# Side-chain requirements of a nanobody against a Luteibacter DUF465 protein

The surface covered by the nanobody comprised the N-terminal loop and neighbouring helices of its target, a DUF465 domain-containing protein from Luteibacter. It combined a patch of aromatic and aliphatic side chains with a helical stretch rich in both charges.

Target sequence: MFENQQRDDVEKFIHADAEIRRLYFRHKELDSKLEDAGRGCLALGDEALTQMKREKLQAKEQLQRMWETWQKSRH

Starting nanobody: QLQLVESGGGLVQAGGSMRLSCAASGTFFLDSMGWHRQAPGKQRELVAKILDGRTTYDDSVKGRFTISRDNTKNTVYLQMNSLKVEDTAVYYCAARAFLGDEFTYWGQGTQVTVSS

Predicted structure:
């Protein structure tokens, strides 16, 4: 759950680790492609859409786990 | 609680220009911000949005409207040029949370009226 997170904390989190940055930007890339497909601007087959939705969710879930670990390490 | 406050609306003649501003209260991280509008009797529609420097515009406003954002202040702007009577609407500021899938935060709206 990422709502109402402070800008300084989120920026520190994103810059804390290369894997975090890779997952964050991958999530944004998949989000953009799925939005384009939903608007009819990018043609994707059903299997490709399902795959991208799954990958987007997996990236977000991993970021949530890394966020929780990172927050605990900051006491 | 996060609040979005629009300003800059009002009455303007067709062909004129107007700049809308929207400020988010507090220091929360917002992935993207944007503007939607709702004309009388119509559904609310996307006008423009900005995410990490990338902009998206509705076709009806391309070339006339420009969205920009000051990330240090969580402030978004909409420069509206060459205004037409059909641009008359209530304009709403909107924002997404960190890793948000949809616009979760909305302003109360500001009226833009374009007179011929």
């Amino acid at each position: 759950m990422f709502e109402n997170q402070q800008r300084d904390d989120v920026e520190k989190f994103i810059h804390a680790d290369a894997e975090i940055r890779r997952l964050y930007f991958r999530h944004k890339e998949l989000d953009s492609k799925l939005e384009d497909a939903g608007r009819g601007c990018l043609a994707l087959g059903d299997e490709a859409l399902t795959q991208m939705k799954r990958e987007k969710l997996q990236a977000k879930e991993q970021l949530q786990r890394m966020w929780e670990t990172w927050q605990k390490s900051r006491h | 609680q996060l609040q979005l406050v629009e300003s800059g609306g009002g009455l303007v003649q067709a062909g004129g220009s107007m700049r809308l501003s929207c400020a988010a209260s507090g220091t929360f991280f917002l992935d993207s911000m944007g503007w939607h509008r709702q004309a009388p009797g119509k559904q609310r529609e996307l006008v423009a949005k900005i995410l990490d420097g990338r902009t998206t515009y509705d076709d009806s406003v391309k070339g006339r409207f420009t969205i920009s954002r000051d990330n240090t202040k969580n402030t978004v702007y909409l420069q509206m040029n060459s205004l037409k009577v059909e641009d008359t609407a209530v304009y709403y500021c909107a924002a997404r949370a960190f890793l948000g899938d949809e616009f979760t935060y909305w302003g109360q709206g500001t009226q833009v009226t374009v007179s011929s």

Residues were numbered sequentially along each chain, not by an antibody convention. Each mutant was made from the running best, initially the starting nanobody, and compared with it. All structures and outcomes were computed, so they remain plausible predictions that no measurement has confirmed.

## 1. R96K

With R96K in CDR3, predicted affinity rose sharply. The arginine had formed a salt bridge with target D31, whereas the lysine paired with both D31 and E35, suggesting that its compact charged tip fitted better between these carboxylates. Elsewhere, binder F98 gained contact with target W67 and binder L46 with target R39, although binder K49 also came near the like charge of R39. This mutant became the running best.

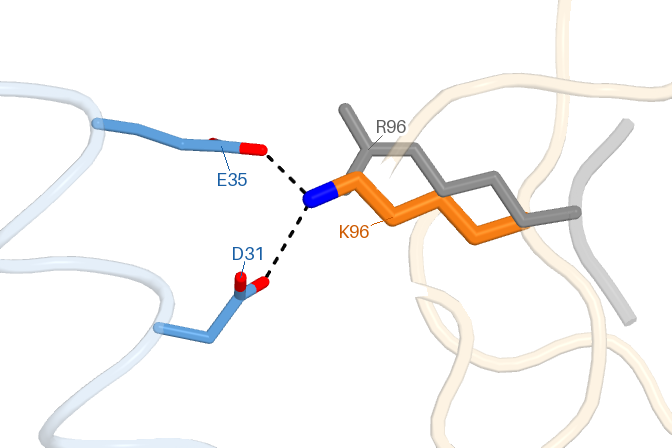
R96K beside target D31 and E35, with the old side chain in gray, the new one in orange and target residues in blue. In every panel, a dashed line is a polar contact in that particular model; only those that persist from model to model count as bonds in the text.

## 2. F98M

The CDR3 mutant F98M was predicted to bind worse. Phenylalanine had rested against target F2, V10, F13, Y24 and W67; methionine exchanged W67 for I14, and binder K96 lost its bridge to target E35. A rigid ring probably filled this largely aromatic pocket better than a flexible chain.

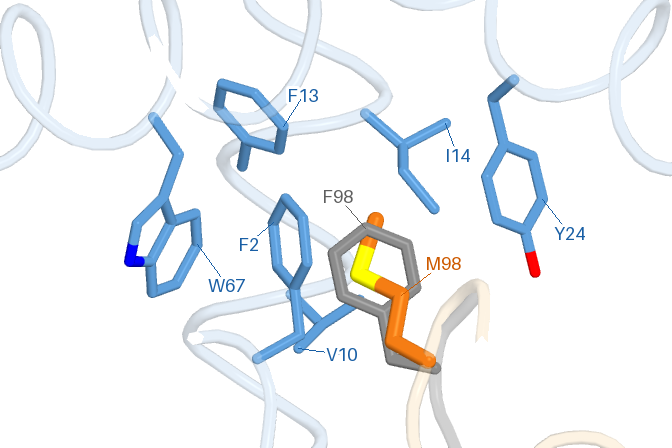
F98M among target F2, V10, F13, I14, Y24 and W67.

## 3. F29V+L51I

F29V+L51I underperformed severely in silico. In CDR1, F29 had lain against target R7, V10, E11 and Y24, while L51 in CDR2 had touched target K28. The mutant could not be placed reliably on the target, so no new contacts explained the loss or separated the two mutations.

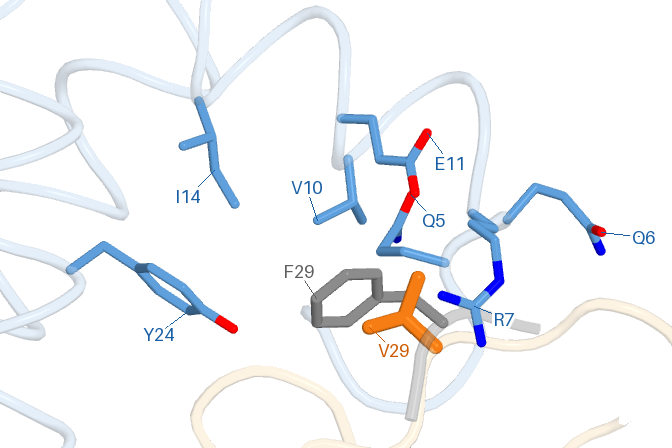
F29V with target R7, V10, E11, Y24 and their neighbours.

## 4. D52N+K96R

Predicted affinity fell steeply with D52N+K96R. Neutralising D52 in CDR2 removed its salt bridge to target K28, and restoring arginine at binder position 96 gave up the bridge to target E35. The reversion was a plausible cause, given mutant 1, but this pair alone could not establish that.

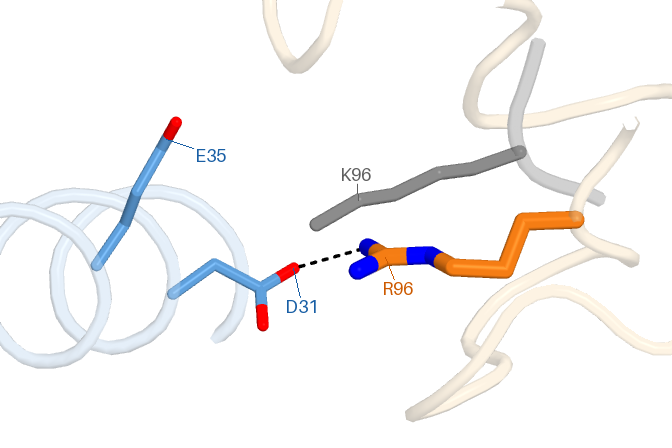
K96R beside target D31 and E35.

## 5. D31N

D31N in the binder's CDR1 was predicted to be harmful. Asparagine kept the hydrogen bond to target Y24 but leaned against target K28 instead of the tyrosine. Binder F29 also lost contact with target E11, and binder F98 with target W67. A negative charge may have been preferable so close to K28.

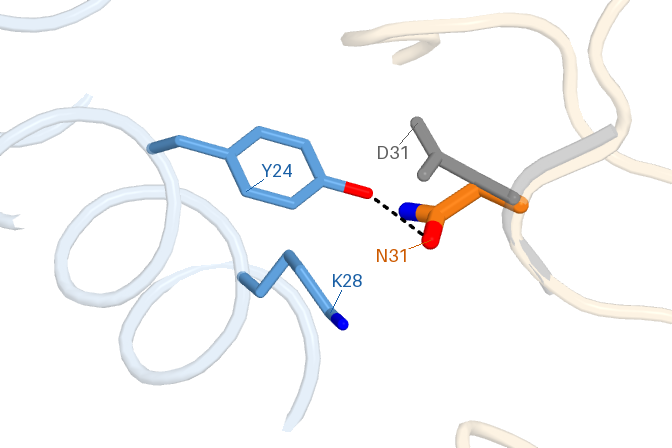
Binder mutation D31N beside target Y24 and K28.

## 6. D52N

On its own, D52N was predicted to be harmless, with affinity about unchanged. The salt bridge to target K28 gave way to a glancing contact with target F25, so that bridge appeared dispensable. This pointed to K96R as the likelier source of the loss in mutant 4. The running best retained D52.

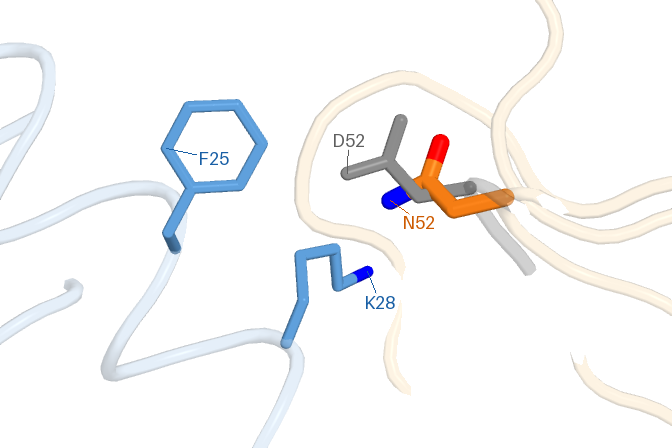
D52N near target F25 and K28.

## 7. L99Y+T104I

The CDR3 pair L99Y+T104I was predicted to bind far worse. L99 had nestled among target F2, Y24, H27, K60 and L63, with a backbone hydrogen bond to K60, whereas T104 had only grazed target E3. No dependable binding geometry emerged. The leucine's more extensive involvement made its replacement the stronger suspect.

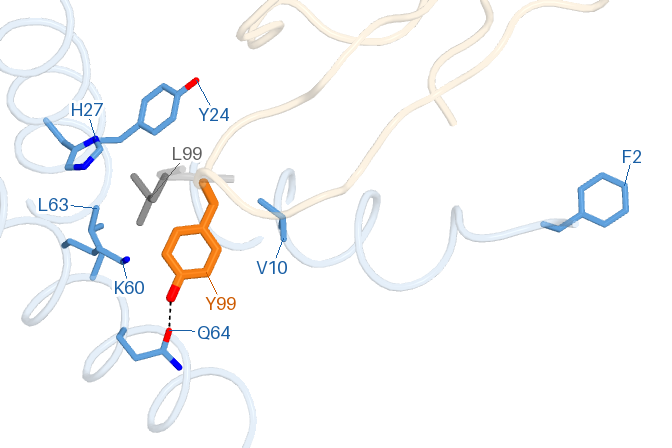
L99Y with target F2, V10, Y24, H27, K60, L63 and Q64.

## 8. R54G+F98I

A large decrease in predicted affinity followed R54G+F98I. In CDR2, R54 had merely brushed target E29, and glycine made no lasting contact. Isoleucine at binder position 98 still reached target F2, V10 and Y24 but not F13 or W67. An underfilled pocket would agree with mutant 2, although glycine might also have loosened CDR2.

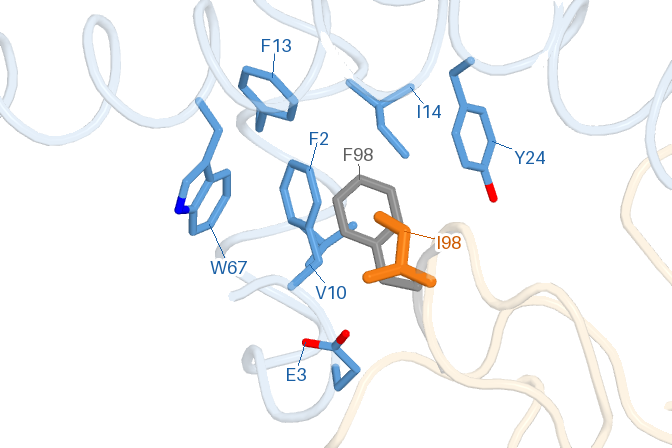
F98I with surrounding target residues, including F2, V10, F13, Y24 and W67.

## 9. K49V+F98S

K49V+F98S was predicted to be very harmful. Valine could not reproduce the salt bridge between K49 in CDR2 and target E35, and serine offered little to the hydrophobic pocket that binder F98 had occupied. Either loss could have mattered, but the modelled complex was too uncertain to show replacement contacts.

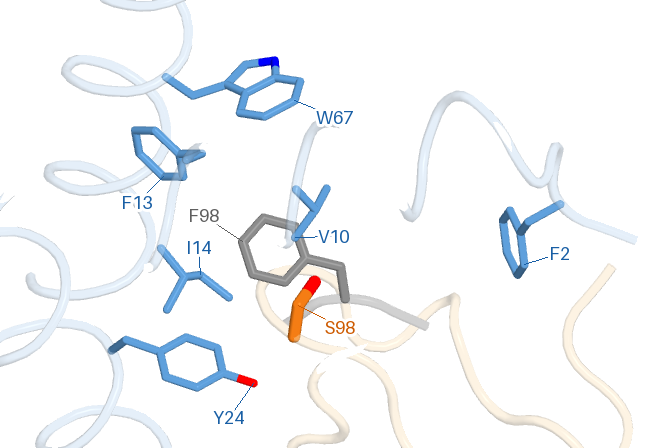
F98S among target F2, V10, F13, I14, Y24 and W67.

## 10. L99Y

L99Y alone greatly underperformed the running best in silico, so T104I was not needed for a loss like that of mutant 7. Again, the nanobody found no reliable placement. The space between target F2, Y24, H27, K60 and L63 perhaps accommodated leucine but not a longer, hydroxyl-bearing ring.

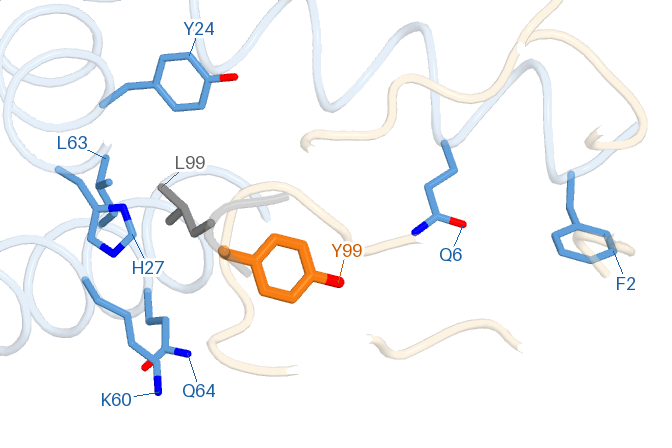
L99Y with nearby target residues, including F2, Y24, H27, K60 and L63.

## 11. Y105D

Predicted affinity decreased with Y105D, at the end of CDR3. Tyrosine had hydrogen-bonded to both the backbone and side chain of target N4, while aspartate made no persistent contact. It was presumably too short to reach the N-terminal loop.

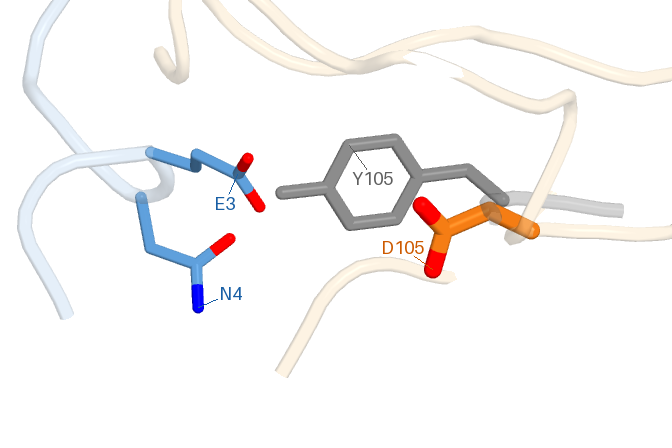
Y105D near target E3 and N4.

## 12. A97R+L99Q

The CDR3 mutant A97R+L99Q was predicted to bind much worse. A97 had sat against target E3, and L99 in its largely nonpolar niche; the new residues could not be located with confidence. Arginine might have crowded the target's loop despite its complementary charge, or glutamine might have been too polar for the leucine site.

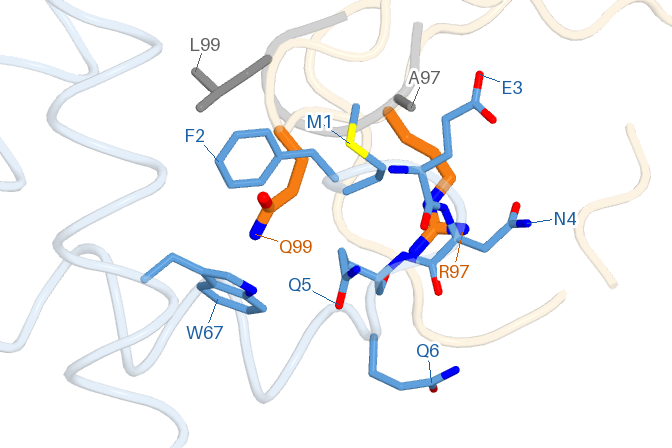
A97R+L99Q laid onto the earlier design's pose, with target M1 through Q6 and W67.

## 13. K96H+L99R

With K96H+L99R, predicted affinity fell markedly. No trustworthy complex was obtained, leaving only chemical inference. Histidine, shorter and usually neutral, would poorly replace the lysine bridging target D31 and E35, while arginine would bring positive charge near target K60. Their separate effects remained unresolved.

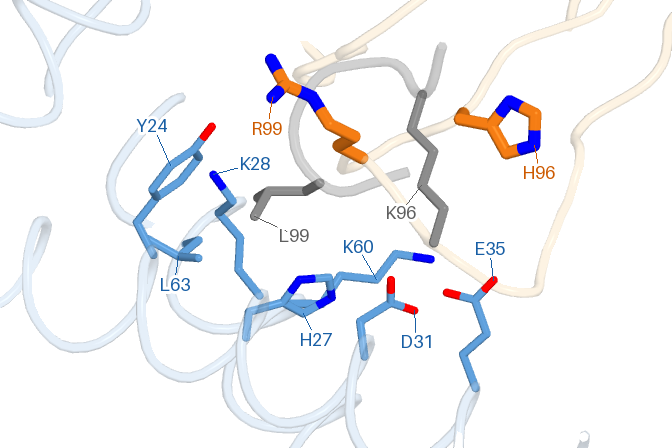
K96H+L99R with target Y24, H27, K28, D31, E35, K60 and L63.

## 14. F28K+L99I

F28K+L99I underperformed by a wide margin in silico. The first mutation replaced a CDR1 ring lying against target N4 with a charged chain; the second kept binder position 99 hydrophobic but moved its branch point. Shape may therefore have mattered at the leucine site, although the mutant's orientation was uncertain and F28K could equally have been responsible.

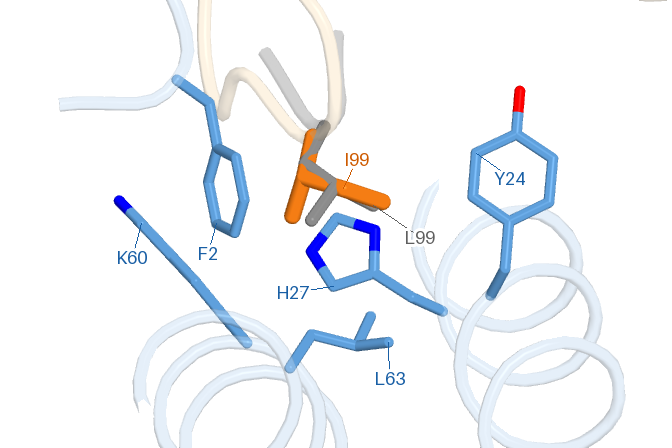
L99I among target F2, Y24, H27, K60 and L63.

## 15. F103W

F103W in CDR3 was predicted to be helpful. Phenylalanine had made no consistent contact, whereas tryptophan lay against target E35 and hydrogen-bonded to it, plausibly through the indole NH that phenylalanine lacks. Binder D58 gained a salt bridge to target R39, and binder K49, no longer close to that arginine, bonded to the backbone of target S32. F103W joined R96K in the running best.

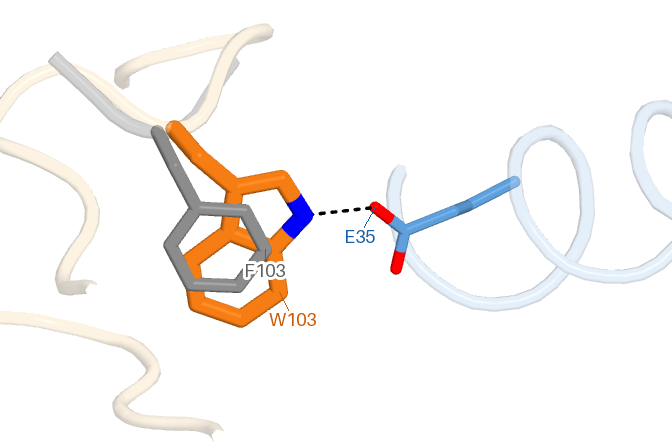
F103W beside target E35.

## 16. F29Y+S32D

Predicted affinity increased with the CDR1 pair F29Y+S32D. Tyrosine preserved the backbone hydrogen bond to target Q5 and the contacts with R7, V10 and E11, while exchanging Y24 for I14. Binder S32 had lacked a stable partner, but D32 formed a salt bridge to target K28, despite lying near the like charge of target D31. Binder D31 also paired with K28, while binder D52 left it for target F25. Neither mutation was tested alone, and both were carried forward.

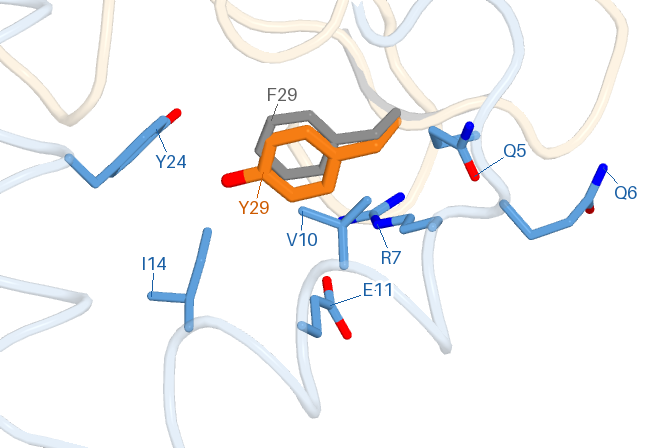
F29Y with target Q5, Q6, R7, V10, E11, I14 and Y24.

## The final design and the preferences of the target

The best design overall carried F29Y+S32D+R96K+F103W. It far outperformed the starting nanobody in silico, and its interface was predicted with confidence.

Final sequence: QLQLVESGGGLVQAGGSMRLSCAASGTFYLDDMGWHRQAPGKQRELVAKILDGRTTYDDSVKGRFTISRDNTKNTVYLQMNSLKVEDTAVYYCAAKAFLGDEWTYWGQGTQVTVSS

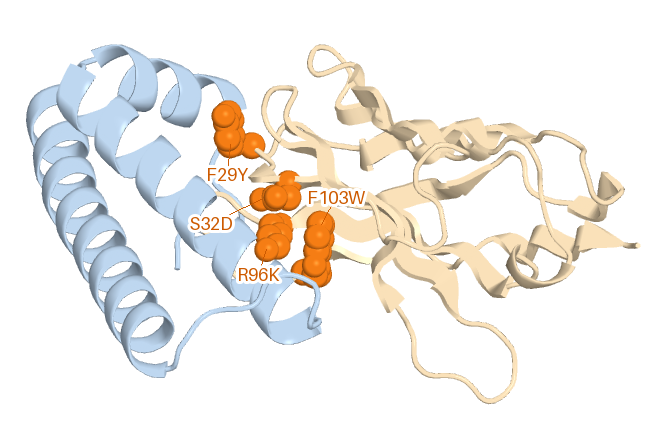
The final complex, with the target in pale blue, the binder in pale orange and side chains that differ from the start as orange spheres.

The predictions favoured a hydrophobic CDR3 tip, with phenylalanine at binder position 98 reaching target F13 and W67, and leucine at 99 between target Y24, H27 and L63. The acidic target residues D31 and E35 were best served by lysine at binder position 96, supported by a hydrogen-bonding tryptophan at 103. Toward the target's N-terminus, the preferred binder kept an aromatic ring at 29 and tyrosine at 105. Near target K28, it carried aspartate at 31 and, with less certain benefit, at 32, whereas the charge at 52 appeared optional.

The predictions argued against methionine at binder position 98, tyrosine at 99, arginine at 96, asparagine at 31 and aspartate at 105. Every other replacement tried at 98 or 99 also fared badly, though only ever alongside another mutation, so the favoured course was to preserve that hydrophobic pair and add complementary polar contacts around it.